The target is a DUF1987 domain-containing protein from Marinoscillum sp., and the sequence used may be just one domain of it. The binding site is mostly loops, where aromatic and aliphatic side chains lie beside an acidic patch. The binder is a nanobody, numbered sequentially along its chain rather than by an antibody scheme.

Target: MVDFQIEATLNSPLIRLESDAGRILIQGRSTPESSIGIYFPVIEKVKKLFANVPRIDVTISLLYFNTSSSKCLFDLFKELKRLERRGAELSVHWYYEHDDEDMLETGEDYADILDLPFHFHPLIQMDNDSTPIAC

Starting nanobody: QVQLVESGGGLVQPGGRLRLSCAASGFTLSTYYVQWYRQSPGTERELVAAIFRGGGRTDYGDSVKGRFTISRDNAKTTVYLEMNSLKPEDTATYYCSALRGIRDYWGRGTQVTVSS

Co-folded model of the target and the binder:
Amino acid sequence: MVDFQIEATLNSPLIRLESDAGRILIQGRSTPESSIGIYFPVIEKVKKLFANVPRIDVTISLLYFNTSSSKCLFDLFKELKRLERRGAELSVHWYYEHDDEDMLETGEDYADILDLPFHFHPLIQMDNDSTPIAC
Amino acid sequence: QVQLVESGGGLVQPGGRLRLSCAASGFTLSTYYVQWYRQSPGTERELVAAIFRGGGRTDYGDSVKGRFTISRDNAKTTVYLEMNSLKPEDTATYYCSALRGIRDYWGRGTQVTVSS
């Protein structure tokens, strides 16, 4: 059951929260004028809805994102780390185009800085409105 | 020095056309997603068009769809914005932005003025 969803736009991602299934999806692209306006409600929902979820699977499939979104994503991952420290089994699935070294490096930086279990999935091609396709 | 450089702006009559260019100085644009934005004084910046790194996917803001075309050259070192059927409402400073991961570079902008 989808508890909370923000629909994708030309410059903001689809965001879907499914606490019963322990799933978080962020997909598309993220260059909004107000990243806080998009991500703050999401982080607050995650704090509430996922507080007692035993296994959390996060899928990040972003073609690109701006600096303000990067900061908001870092804040989201900090909340996920807090949930992991409280006992949740966390997995983060980071999808990126296979030749996009900057996107891969960004995911690796989040994983290293926060000590989070990231799994990296290179793709031949990502589309804004498509399910990721593995290489 | 690392920067994006826009060119091709100018004064044009309503119904006219212009072609803007976006090229990198000090880095290679070919592996970046590119967006064109525009801004008039006193307004928020508006996303006009976007092109994927591979050039196969393009997206447009509703106000320019059907009139503007974003493209890349064969080497993907230059990104263009073809602007047709220009209206006074298209008057703005046009900026390109190059994106990869969390890297975003912005140009200084090129002025487009549509006036009789």

All structures are computed, and every verdict on binding comes from a prediction of the interface, not a measurement.

## Variant 1: I102Q

Binder I102, in CDR3, packs against target F65, S70 and T106. With glutamine there, predicted affinity rises. Q102 keeps that packing and hydrogen-bonds to target S70 and, through backbone, T67. Polar contacts probably suit these hydroxyl-bearing residues. This variant becomes the current lead.

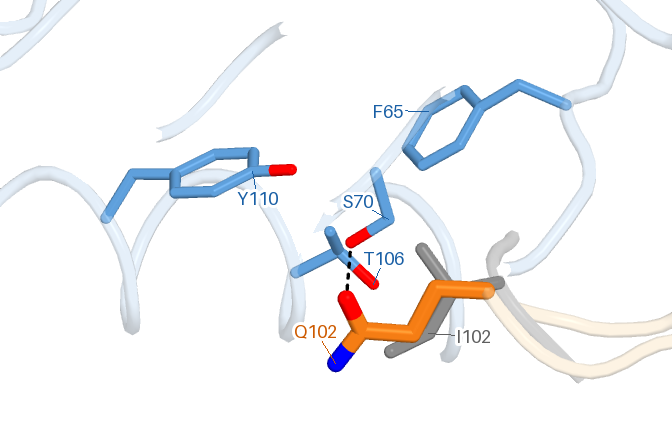
I102Q near target F65, S70 and T106, with the old side chain gray, the new one orange and target residues blue. Throughout, dashed lines are the polar contacts of just the one model drawn; some don't hold up in repeat predictions, and the text doesn't count them.

## Variant 2: Y33N

In CDR1, binder Y33 lies against target Y64 and hydrogen-bonds to the backbone of target L63. The swap is predicted to be very harmful, and no reliable pose emerges. Asparagine may offer too little flat surface to the target's tyrosine.

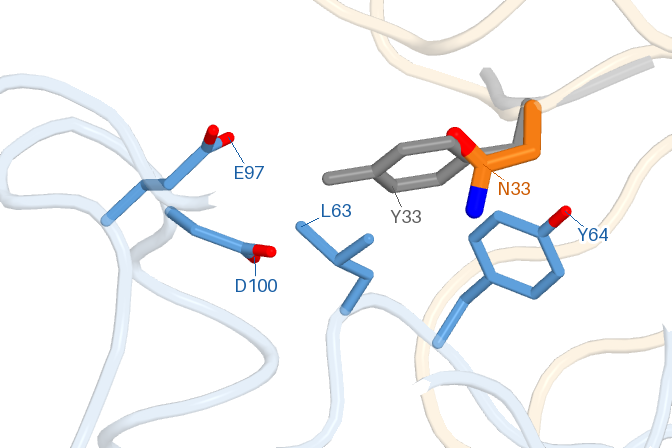
Y33N laid onto the lead's pose, with target L63 and Y64.

## Variant 3: F52E

Binder F52, in CDR2, rests on target R29 and L63. The modelled interaction gets weaker. E52 finds no stable partner, and binder R53 loses its salt bridge to target D100. Binder D59 already pairs with target R29, so a second acid may bring charge with little to gain.

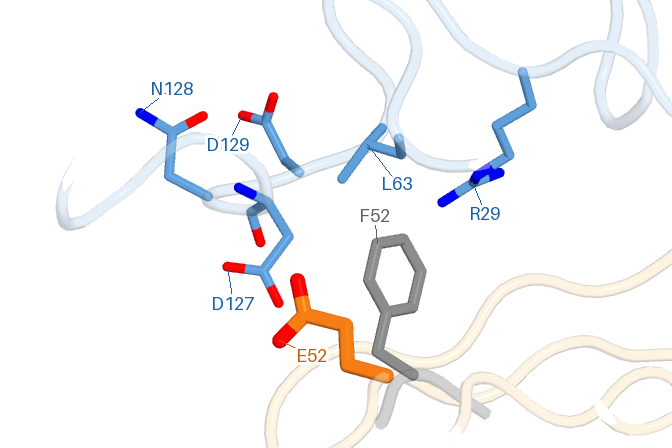
F52E beside target R29, L63 and D127.

## Variant 4: D59Q

Binder D59, also in CDR2, forms a salt bridge with target R29. Predicted affinity falls sharply, and the nanobody cannot be placed with confidence. The neutral amide presumably leaves that arginine without a countercharge.

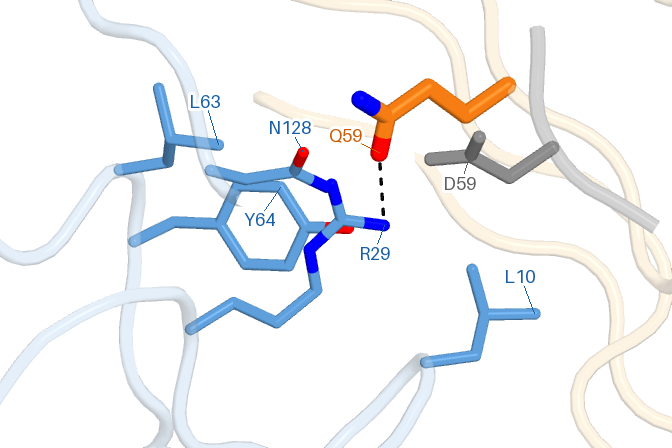
D59Q with target L10, R29 and Y64.

## Variant 5: D59S and G101P

Binder D59 pairs with target R29, while G101 in CDR3 only grazes target F65 and D102. Predicted affinity is far lower, with no dependable pose. Losing the acid could be enough, but proline also restricts the backbone, and the two effects cannot be separated.

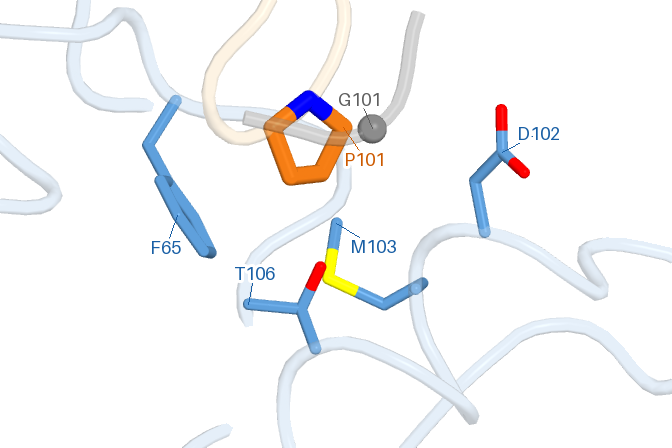
G101P near target F65, D102 and T106.

## Variant 6: Y33E

Glutamate replaces the binder tyrosine that contacts target L63 and Y64. The modelled interaction gets much weaker and the binding mode is uncertain. A carboxylate is probably a poor substitute for a ring here, especially with target acids nearby.

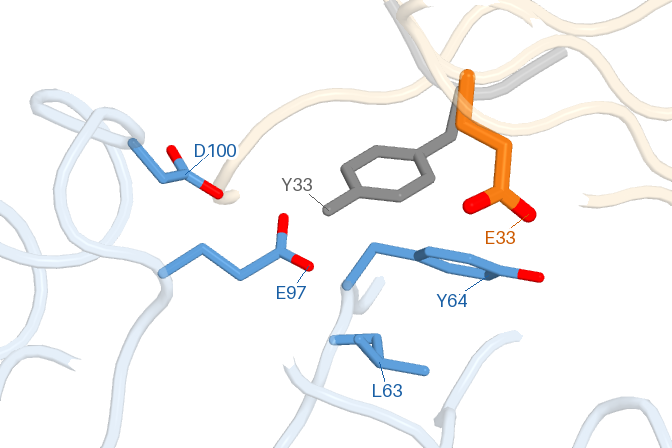
Y33E superimposed on the lead's pose, with target Y64, E97 and D100.

## Variant 7: Y33R

The same binder tyrosine, against target L63 and Y64, becomes arginine. Predicted affinity decreases steeply, again without a trustworthy pose. Since both charges fare badly, shape may matter more than charge at this position.

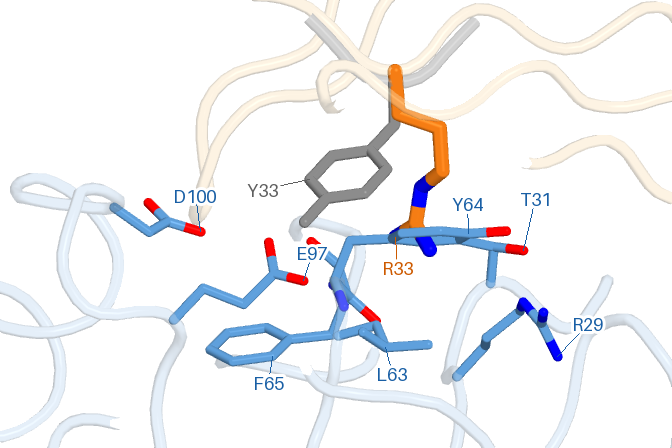
Y33R placed on the lead's pose, with target L63, Y64 and E97.

## Variant 8: D59Y

Tyrosine takes the place of binder D59, the partner of target R29. This is predicted to be highly harmful, and the model settles on no convincing arrangement. An aromatic ring apparently cannot make up for the lost ion pair.

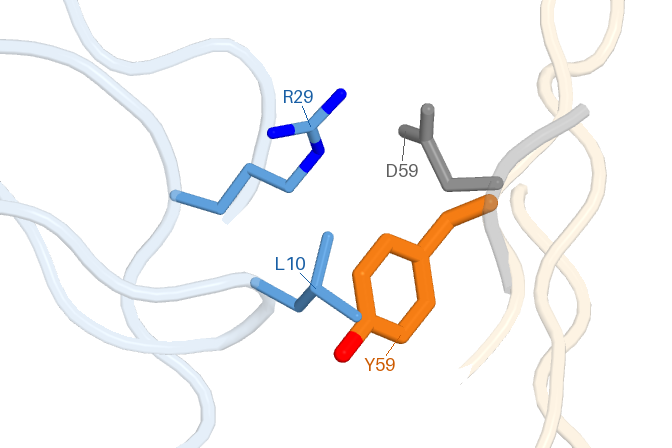
D59Y overlaid on the lead's pose, with target L10 and R29.

## Variant 9: Y33H

Histidine replaces binder Y33, which touches target Y64 and the L63 backbone. Predicted affinity increases greatly, making this the current lead. H33 still packs against target Y64 but drops the backbone hydrogen bond, and binder R57 now touches target Q125. The ring seems to be what matters, though the contacts do not explain so large a gain.

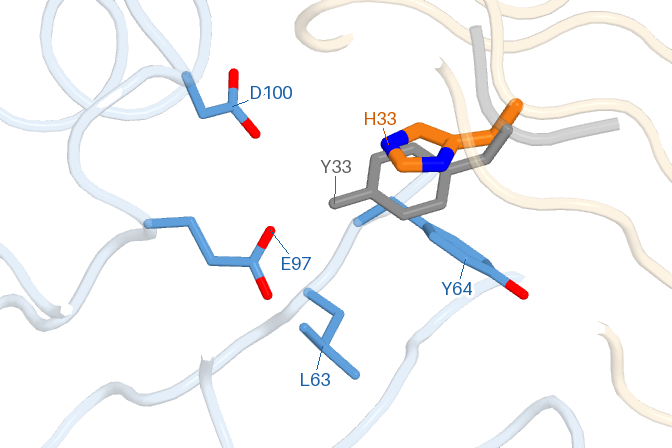
Y33H beside target L63, Y64 and E97.

## Variant 10: R53P

Binder R53, in CDR2, packs against target D99 and D100 and forms salt bridges with them. Predicted affinity falls a long way, and no pose is well supported. Proline removes the positive charge facing this acidic loop and may also distort CDR2.

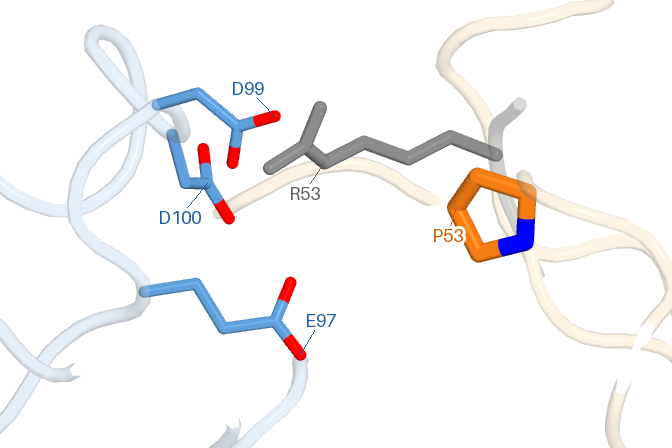
R53P with target E97, D99 and D100.

## Variant 11: R57K

Binder R57, in CDR2, pairs with target E97 and rests on target Q125. With lysine, predicted affinity is lower. K57 merely brushes target D127, and binder Q102 loses its backbone-to-backbone hydrogen bond with target T67. Arginine's longer reach and broader head may matter beyond its charge.

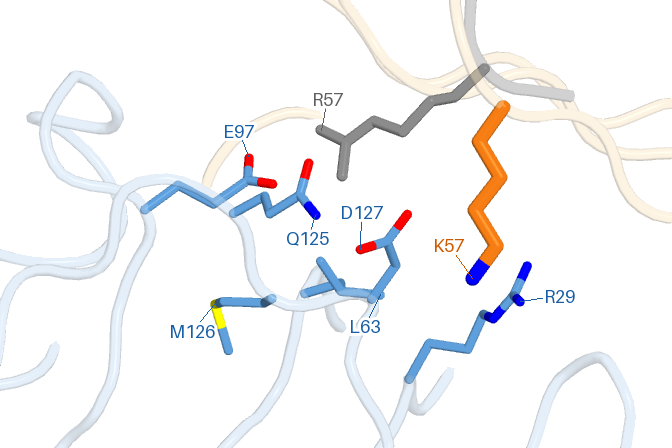
R57K among target E97, Q125 and D127.

## Variant 12: R53N

Asparagine replaces the binder arginine that bridges to target D99 and D100. The swap is predicted to be severely harmful, leaving the docking uncertain. Asparagine lacks proline's backbone constraint, so losing the long, charged side chain is the likeliest cause in both cases.

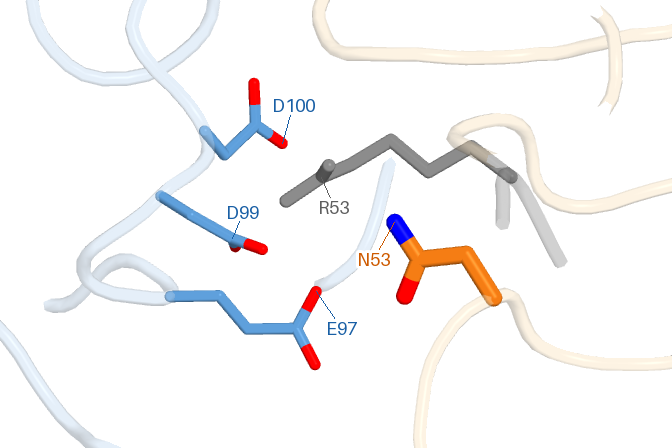
R53N facing target E97, D99 and D100.

## Variant 13: D104N

Binder D104, in CDR3, packs against target N66 and hydrogen-bonds to target T67. The modelled interaction gets far weaker. N104 holds no lasting contact and the pose shifts, costing binder Q35 and Y37 contacts with target T31. The carboxylate, a stronger hydrogen-bond acceptor than the amide, probably helps hold the nanobody in position.

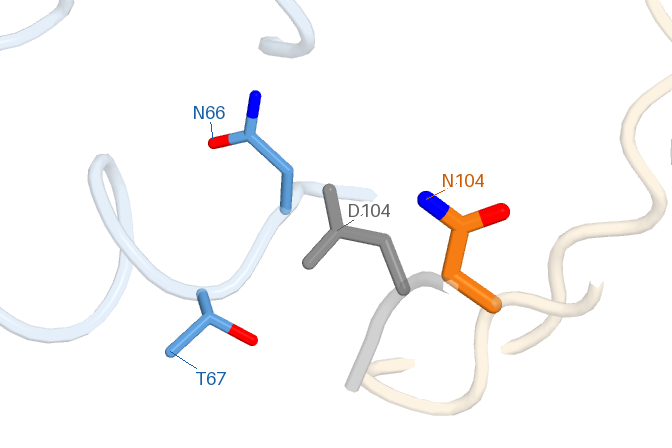
D104N next to target N66 and T67.

## Variant 14: H33M and R103M

Binder H33 packs against target Y64, and R103 in CDR3 lightly touches target T67. Together the swaps lower predicted affinity drastically and yield no credible pose. That fits a need for a ring at binder position 33, but R103M may share the blame.

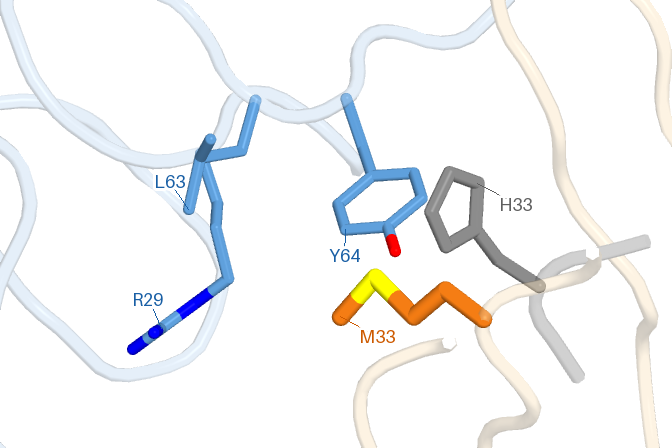
H33M with target R29, L63 and Y64.

## Variant 15: F52V

Binder F52 now contacts target R29, L63 and Y64. Valine is predicted to be harmless, with essentially no change, and the current lead stays. V52 only skims target R29 and L63, while binder H33 gains packing on L63 and binder R57 trades target E97 for D127. The phenyl ring appears dispensable, perhaps because its neighbours adjust.

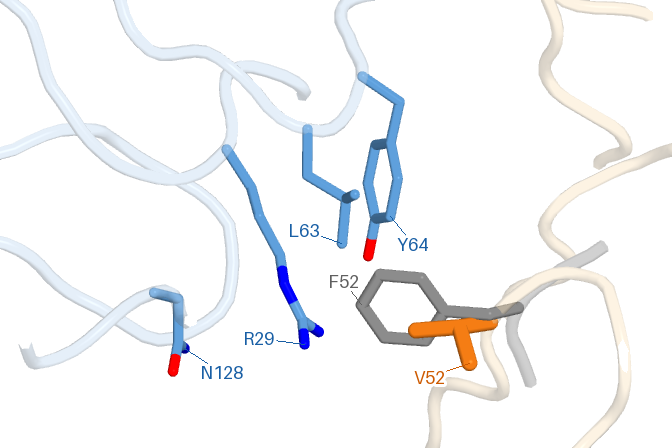
F52V near target R29, L63 and Y64.

## Variant 16: Q102G

Binder Q102 packs against target F65 and S70 and hydrogen-bonds to S70 and T67. Predicted affinity is higher with glycine, and this becomes the current lead. New backbone hydrogen bonds link binder G102 to target S70, binder G101 to target T106 and binder D104 to target T67. Without the side chain, CDR3 can probably settle closer to the target's helices.

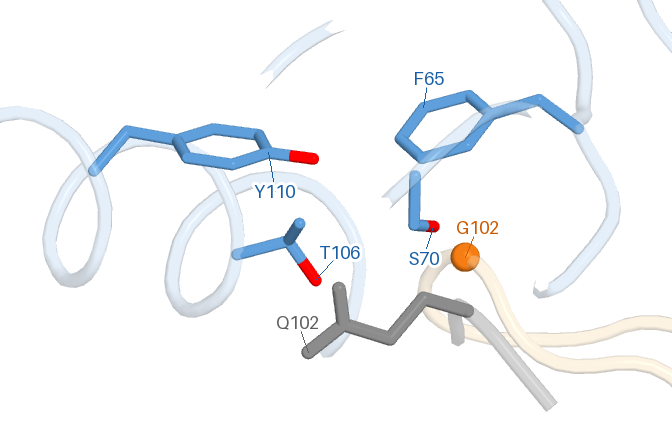
Q102G with target F65, S70 and T106.

## Variant 17: F52E and D59Q

Binder F52 lies on target R29, L63 and Y64, while binder D59 touches target L10 and pairs with R29. The combination is predicted to be helpful and becomes the current lead. E52 takes over the salt bridge to target R29 and packs against L63, despite the like charge of nearby target E97. Q59 packs on target L10 and R29.

Each swap alone was predicted to be harmful. Together they move the acid instead of doubling or deleting it, which likely explains the reversal. The single swaps were made before H33 and G102 were in place, however, so the background may also contribute.

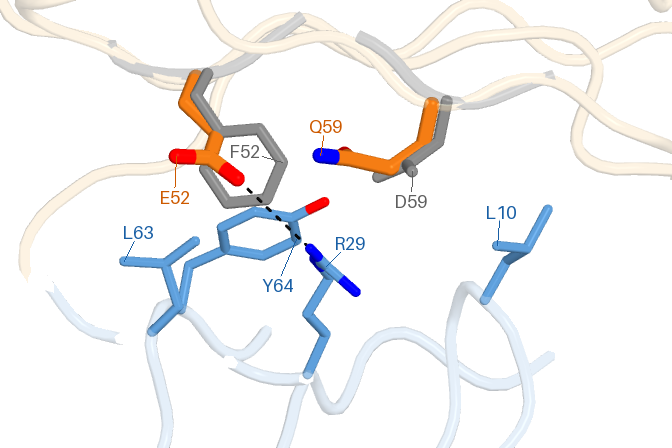
F52E and D59Q around target L10, R29, L63 and Y64.

## The resulting design

Variant 17 is the best overall, carrying Y33H, F52E, D59Q and I102G (by way of glutamine). Its predicted affinity is far higher than the starting nanobody's, and its interface is modelled with confidence.

Final nanobody: QVQLVESGGGLVQPGGRLRLSCAASGFTLSTYHVQWYRQSPGTERELVAAIERGGGRTQYGDSVKGRFTISRDNAKTTVYLEMNSLKPEDTATYYCSALRGGRDYWGRGTQVTVSS

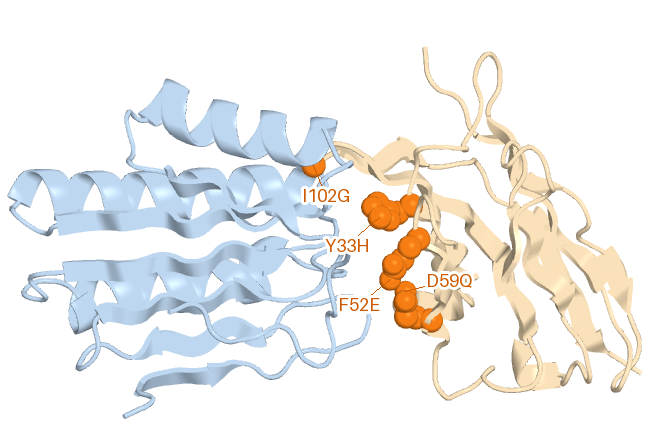
The final complex, with the target pale blue, the binder pale orange and side chains that differ from the start as orange spheres.

## What this target wants

The predictions favor a ring at binder position 33 against target Y64, with histidine ahead of tyrosine. They favor one acid facing target R29, from binder position 59 or 52, with the best design pairing E52 and Q59. Arginine is preferred at binder 53, for target E97, D99 and D100, and at binder 57, beside target Q125.

In CDR3, they favor aspartate at 104 for target N66 and T67, and glycine at 102, whose backbone can bond to target S70. Binder Q35, Y37, R45, L47, L99 and R100 also make contacts in the final model, but were never varied.

The predictions argue against non-aromatic residues at binder 33, leaving target R29 without an acid, and neutralizing binder R53 or D104. Even the conservative swaps R57K and D104N lower predicted affinity, whereas swaps that do poorly alone may be worth combining when one restores a contact the other removes.